A tryptophan on a β-strand is the landmark of this site on S-adenosylmethionine decarboxylase from Actinomycetota. A 72-residue minibinder lays two helices across it and the surrounding strands. All structures and outcomes here come from computed predictions, not binding measurements.

Target sequence: MRDLAPEIHRQRLVIEGVPEAPITDTQIRDYLAKLSEVLDMTALVDPVTNLSSRFGWAGWIHWETSGAHFYAWERPRLFFSVDIYTCKPFSAADAVAFTREFFGADPVEYGEF

Starting binder: GNGGAGDPFSPGAMAWMLSILKEHYEEFRDMALDALQNDPDLTDAEKAHNREQLQIMEDVYLQEVEKFRAQQ

Predicted structure:
Amino acid sequence: MRDLAPEIHRQRLVIEGVPEAPITDTQIRDYLAKLSEVLDMTALVDPVTNLSSRFGWAGWIHWETSGAHFYAWERPRLFFSVDIYTCKPFSAADAVAFTREFFGADPVEYGEF
Amino acid sequence: GNGGAGDPFSPGAMAWMLSILKEHYEEFRDMALDALQNDPDLTDAEKAHNREQLQIMEDVYLQEVEKFRAQQ
């Protein structure tokens, strides 16, 4: 895809994986707070979570002109994804490594957009 | 000089971030409302939690929309 505005930093990373156990709202809140520190992002709100028994927990944190949305599935299978979208550069490798370690996830896949 | 990174507060950066936030806000809202209407296993406390959290996200989203409109 051609970058129509290279002077505007836009970085988006999706990480997906299979956690070692079902993910709770407490874990999502802790994860998003620590992710902020790992990526050197300033949180503007405390992490937000939402429960659906159809899927599991969802979570969100808002950073200055950035954010991360987290989705945990228990059905149809254990699975998570996090969509990190920023206008401030961050280390994708650091985000992936932290996410893998935090959830004890295997396998983990990621893609930048 | 600058390290080549764009201004994270520019109108273009805000518009891009808002498009992603809007998409996720709508998904989050739809999950929360579906759970409130259709999930017999949610407790009253869990429903109250979902309502409160959705309001926080909605307030943030509307604030970001207003910031963007103020730059027009």

Each trial alters the reference, meaning the best binder so far. Substitutions are always in the binder.

## Trial 1

Binder V60, on helix 2, rests against target W60 and H62. What does V60→W do?

Prediction: Binding is expected to be about the same, so valine stays. The indole also reaches target L44 and V45, but contacts lost elsewhere may offset that gain.

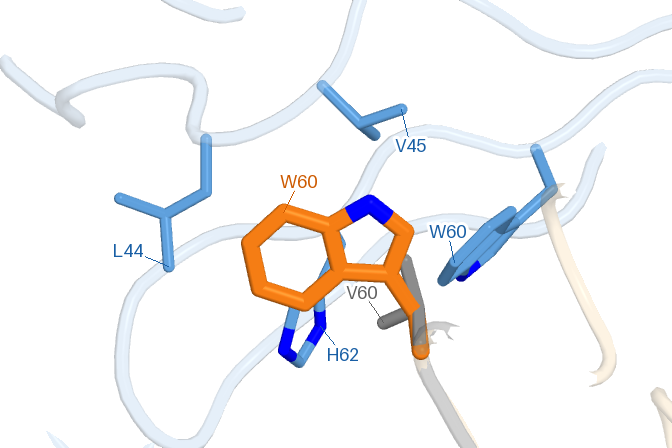
V60→W (old side chain gray, new orange) beside target L44, V45, W60 and H62 (blue). These views use one predicted model apiece and draw its polar contacts as dashes; only those that persist from model to model count as bonds in the text.

## Trial 2

Binder G6 grazes target E7, L42 and E46 touch target L51, and Q53 hydrogen-bonds to target R29 and the T49 backbone. What follows from G6→N, L42→W, E46→Y and Q53→Y?

Prediction: This variant is expected to be a weaker binder. Y53 packs without either hydrogen bond, and W42 leaves the target. Either loss could contribute.

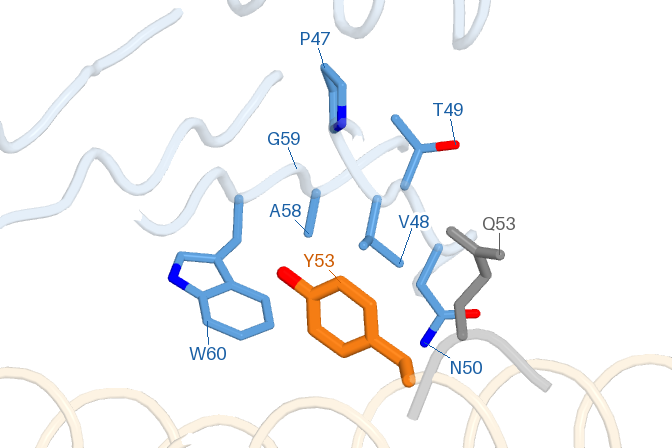
Q53→Y near target V48, T49 and N50.

## Trial 3

On helix 1, F28 lies against target V48, T49 and N50. How does F28→Y fare?

Prediction: Computed binding hardly changes, and the reference stands. The tyrosine hydrogen-bonds to the backbone of target A58, perhaps only repaying the cost of taking its hydroxyl out of water.

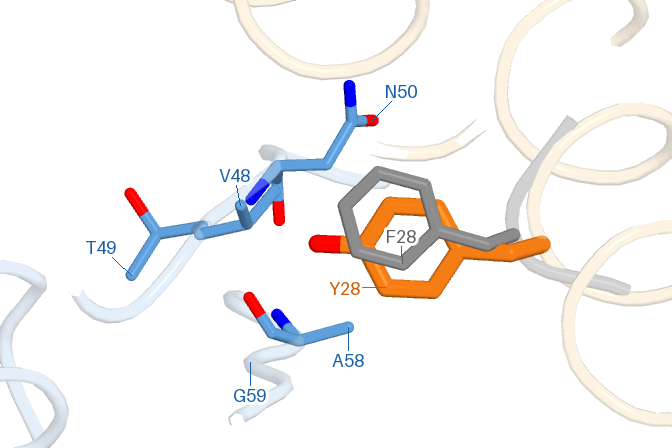
F28→Y near target N50 and A58.

## Trial 4

M17, on helix 1, contacts target H62, T65 and Y85. What happens with M17→Y?

Prediction: The design is predicted to bind more tightly and becomes the reference. Y17 meets target T65, S66 and Y85, a polar and aromatic patch that plausibly suits a hydroxyl-bearing ring.

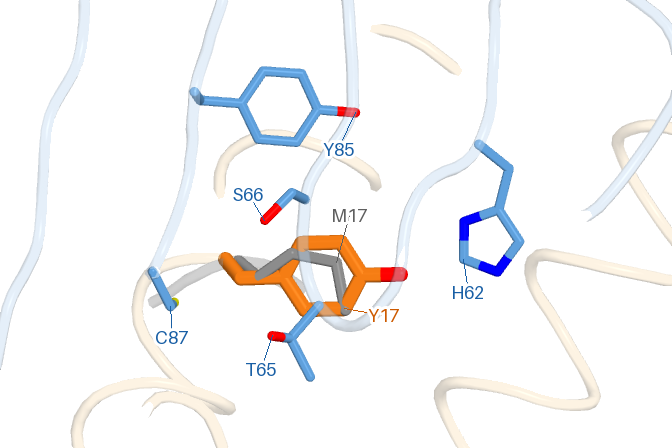
M17→Y among target H62, T65, S66 and Y85.

## Trial 5

I56, on helix 2, leans on target V48. What is the effect of I56→A?

Prediction: A weaker binder is expected. Alanine scarcely reaches the valine, probably giving up useful hydrophobic packing.

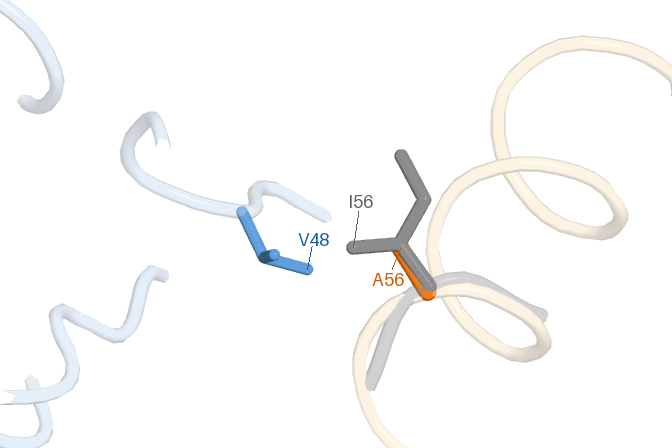
I56→A opposite target V48.

## Trial 6

Binder F9 touches target E64 and T65, H24 hydrogen-bonds to target Y71 and D83, and A32 skims target N50. Binder N50 bonds to that same asparagine and the target's L51 backbone. What do F9→R, H24→Q, A32→G and N50→D do together?

Prediction: The variant is predicted to bind far more weakly. R9 disengages and Q24 loses target Y71, while D50 keeps its bonds. The missing rings are likely causes, though neither is tested alone.

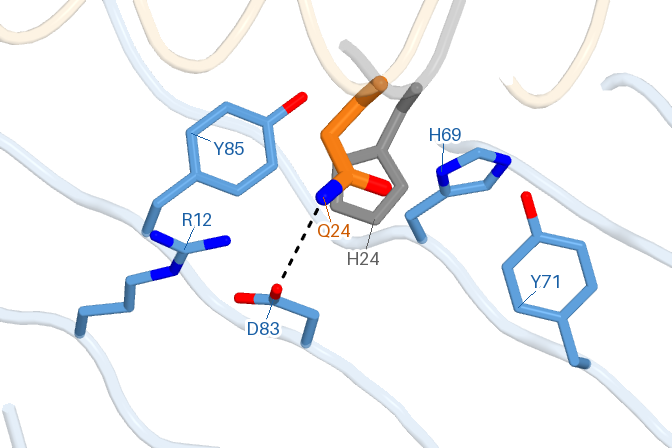
H24→Q facing target H69, Y71 and D83.

## Trial 7

Y17 sits against target T65, S66 and Y85. How does Y17→V compare?

Prediction: Valine is expected to make a weaker binder. It touches the same residues, but presumably covers them less fully than the ring.

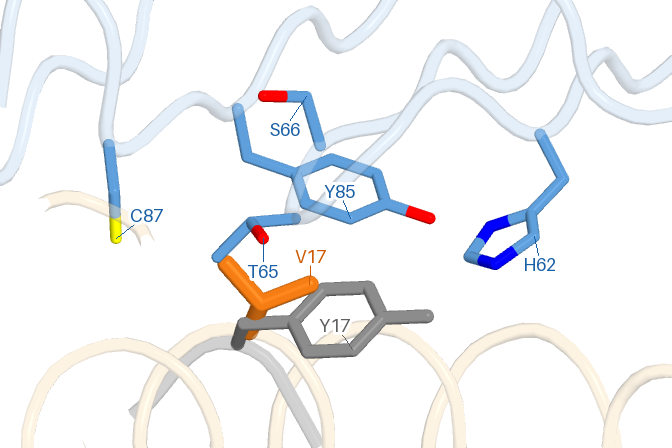
Y17→V beside target T65, S66 and Y85.

## Trial 8

P8 touches target C87, and W16 spans target R10, Q11 and Y85 through C87. F28 meets target N50, A58 and G59, while binder N50 bonds to target N50 and L51. What comes of P8→L, W16→L, F28→L and N50→D?

Prediction: A far weaker binder is expected. It cannot be placed reliably on the target, so its contacts are unknown. Losing the broad indole of W16 is one possible explanation.

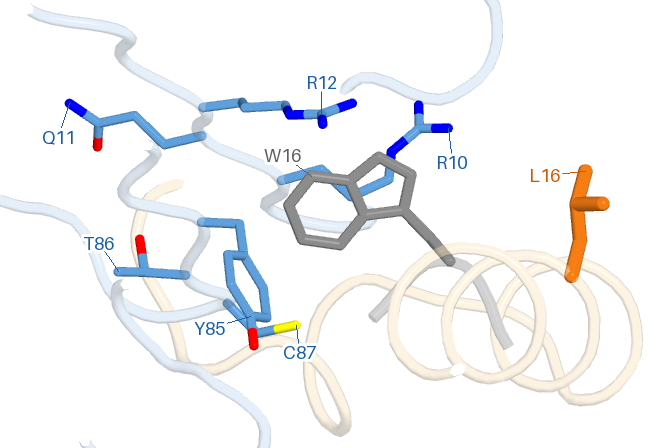
W16→L, overlaid on the earlier design's pose, near target R10, Q11, Y85 and C87.

## Trial 9

G4 has no lasting contact, G6 brushes target E7 through H9, L21 rests on target W60, and A32 grazes target N50. How do G4→L, G6→A, L21→V and A32→K affect binding?

Prediction: The design is predicted to bind much more weakly. V21 touches target Y85 instead of W60, and binder D34 loses its salt bridge to target R54. Valine may be too short, although the other substitutions could matter too.

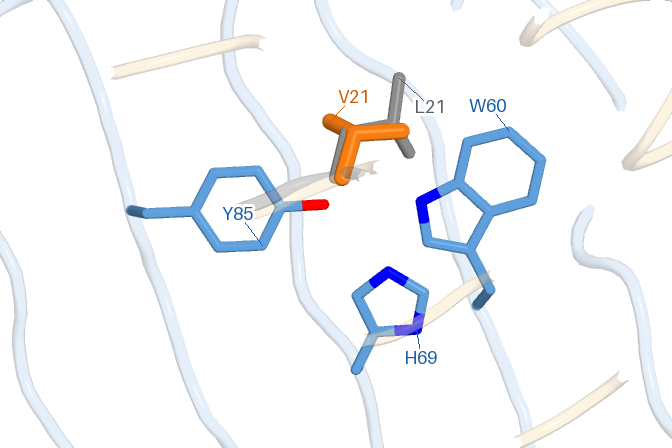
L21→V with target W60, H69 and Y85.

## Trial 10

Binder N50, on helix 2, hydrogen-bonds to target N50 and the L51 backbone. What does N50→I do?

Prediction: Expected binding stays level, and asparagine is retained. Isoleucine packs against target N50 without those bonds. New contacts, including a bond from binder H49 to target R29, may compensate.

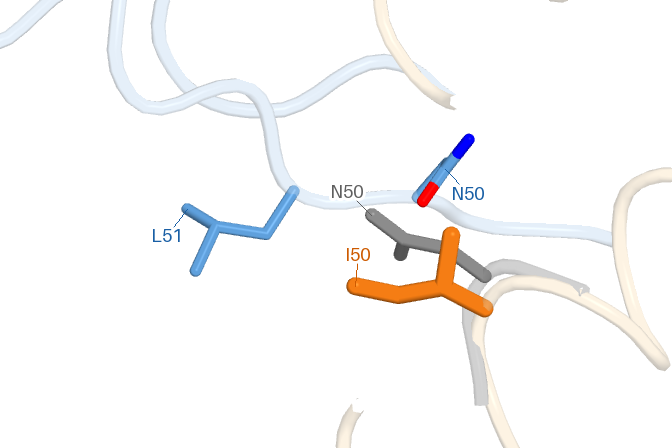
Binder N50→I beside target N50 and L51.

## Trial 11

M14, on helix 1, lightly touches target T65. What follows from M14→S?

Prediction: No real change in binding is predicted, so the reference is kept. Serine makes no stable contact, suggesting a peripheral position.

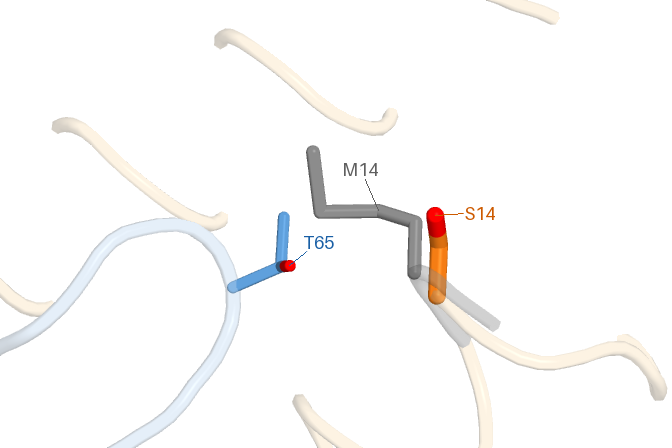
M14→S near target T65.

## Trial 12

F28 contacts target N50, A58 and G59. What happens with F28→T?

Prediction: This design is expected to be a stronger binder and is the new reference. Of those partners, T28 keeps only target N50, while binder M31 gains target S52. The contacts do not readily explain the improvement.

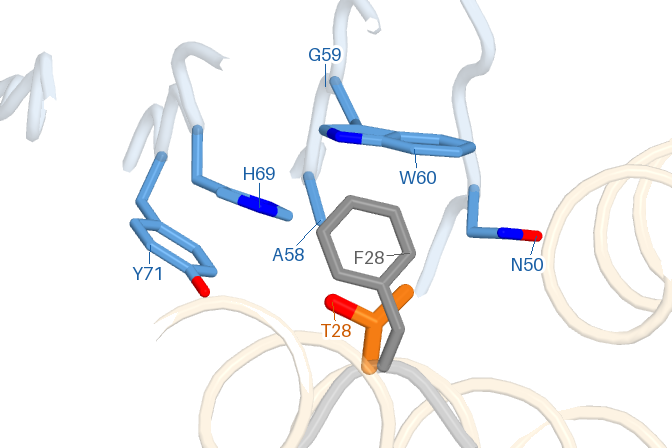
F28→T near target N50, A58 and G59.

## Trial 13

A5 touches target E7, Y17 covers target T65, S66 and Y85, D39 hydrogen-bonds to target S53, and D41 has no regular partner. How do A5→S, Y17→Q, D39→K and D41→S fare?

Prediction: The combination is predicted to bind more weakly. Q17 loses target S66, and K39 forfeits the bonds to target S53. Both losses may count.

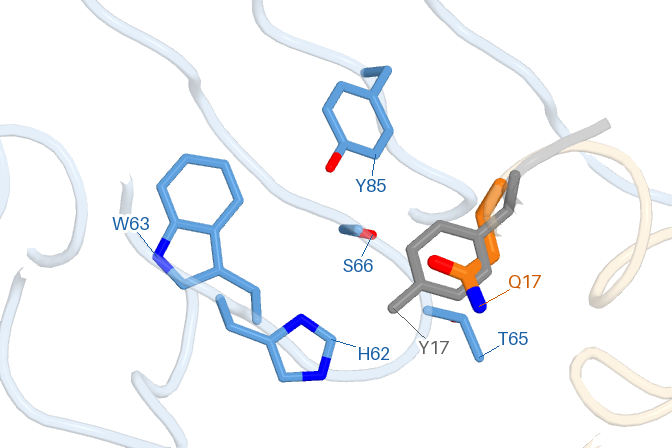
Y17→Q beside target T65, S66 and Y85.

## Trial 14

Binder V60 still meets target W60 and H62. What does V60→F do?

Prediction: A much weaker binder is expected. The ring adds target L44 and V45, but binder I56 loses target V48 and binder E64 loses target H62. Helix 2 may sit less well, though size alone cannot explain it, since tryptophan is tolerated in the starting design.

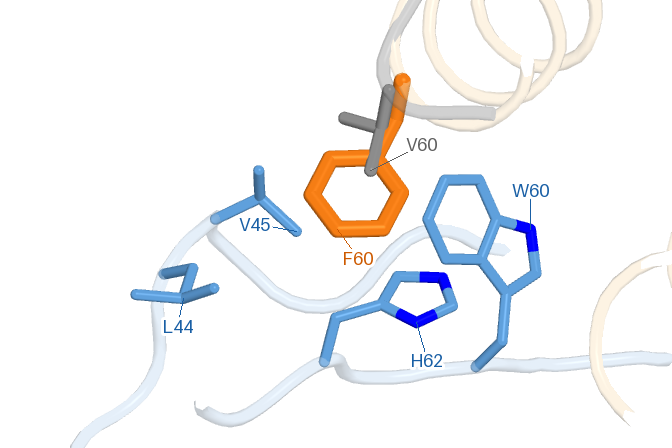
V60→F among target L44, V45, W60 and H62.

## Trial 15

D34 pairs with target R54, D39 bonds to target S53, binder N50 bonds to the target's L51 backbone, and L54 skims target N50. What results from D34→Y, D39→A, N50→L and L54→F?

Prediction: The variant is predicted to bind more weakly. Those polar links all disappear, and a new bond from the F54 backbone to target N50 apparently cannot replace them.

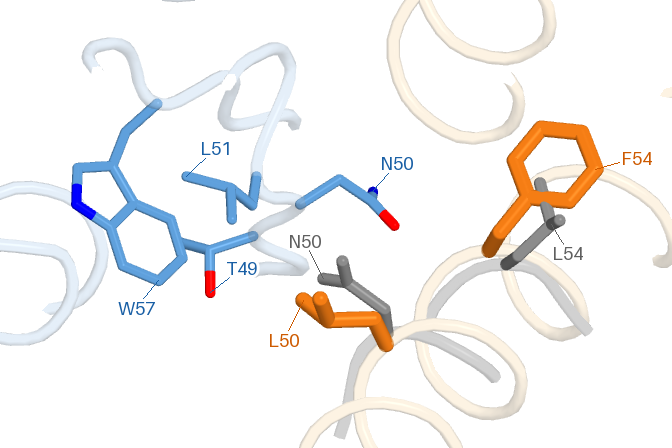
Binder N50→L and L54→F near target T49, N50, L51 and W57.

## Trial 16

A5 touches target E7, and M31 lies against target N50, S52, F55 and A58. Q53 bonds to the target's T49 backbone, while Q63 has no lasting contact. What do A5→P, M31→F, Q53→N and Q63→R do?

Prediction: Predicted to bind more tightly, this design becomes the reference. F31 meets target S52, F55 and A58, N53 preserves the backbone bond, and P5 and R63 make no stable contact. Aromatic packing against target F55 may help, but no substitution is isolated.

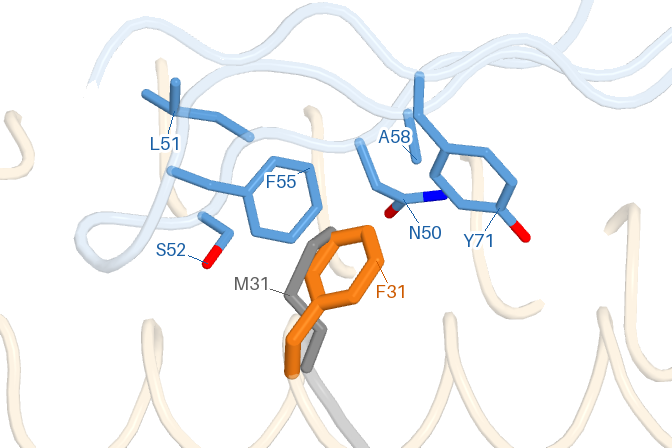
M31→F facing target S52, F55 and A58.

## Trial 17

Binder N50 now packs against target N50 and L51, bonding to the latter's backbone. What does N50→I do in this reference?

Prediction: The design is expected to be a far weaker binder. I50 hardly reaches either residue, and binder H49 loses its bonds to target T49. The contrast with trial 10 suggests that the intervening substitutions increase reliance on this polar network.

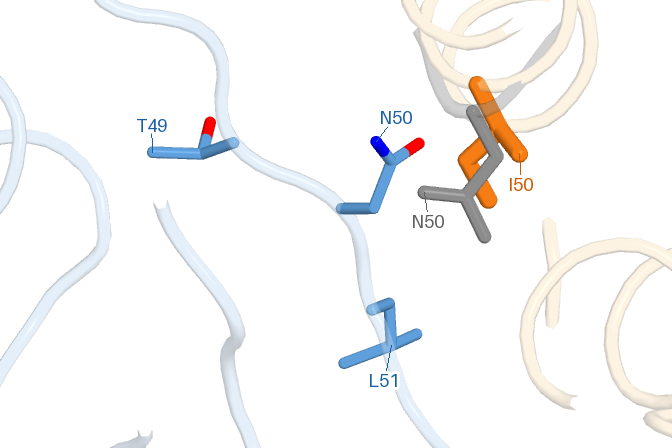
Binder N50→I near target T49, N50 and L51.

## The final design

The best design comes from trial 16 and is predicted to bind far more tightly than the start. It carries A5→P, M17→Y, F28→T, M31→F, Q53→N and Q63→R.

Final sequence: GNGGPGDPFSPGAMAWYLSILKEHYEETRDFALDALQNDPDLTDAEKAHNRENLQIMEDVYLREVEKFRAQQ

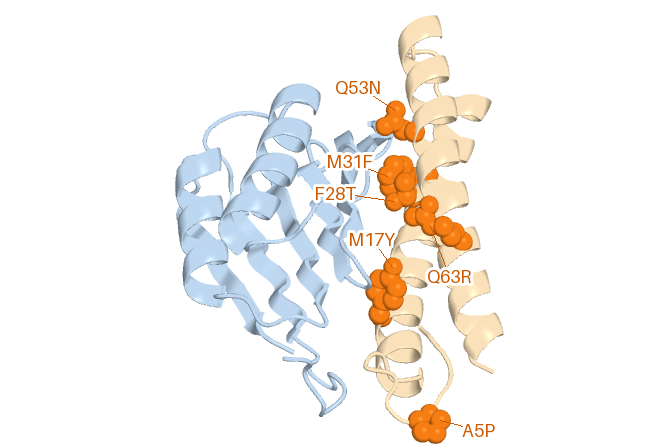
The final complex, with the target pale blue, the binder pale orange and side chains that differ from the start as orange spheres.

## What this target wants

On helix 1, the predictions favor tyrosine at 17 against target T65, S66 and Y85, and threonine over an aromatic ring at 28. Grouped substitutions give less certain support to W16 near target C87, L21 on target W60, H24 bonding to target Y71 and D83, and F31 beside target F55.

Along target T49 through S53, the models favor hydrogen-bonding side chains: binder D39, H49, N50 and N53. Farther along helix 2, they favor aliphatic packing, with I56 on target V48 and V60 on target W60 and H62.

The predictions argue against valine at 17, alanine at 56, phenylalanine at 60 and, in the final design, isoleucine at 50. Extra contacts alone do not ensure tighter predicted binding, and a substitution tolerated in one reference can be costly in another.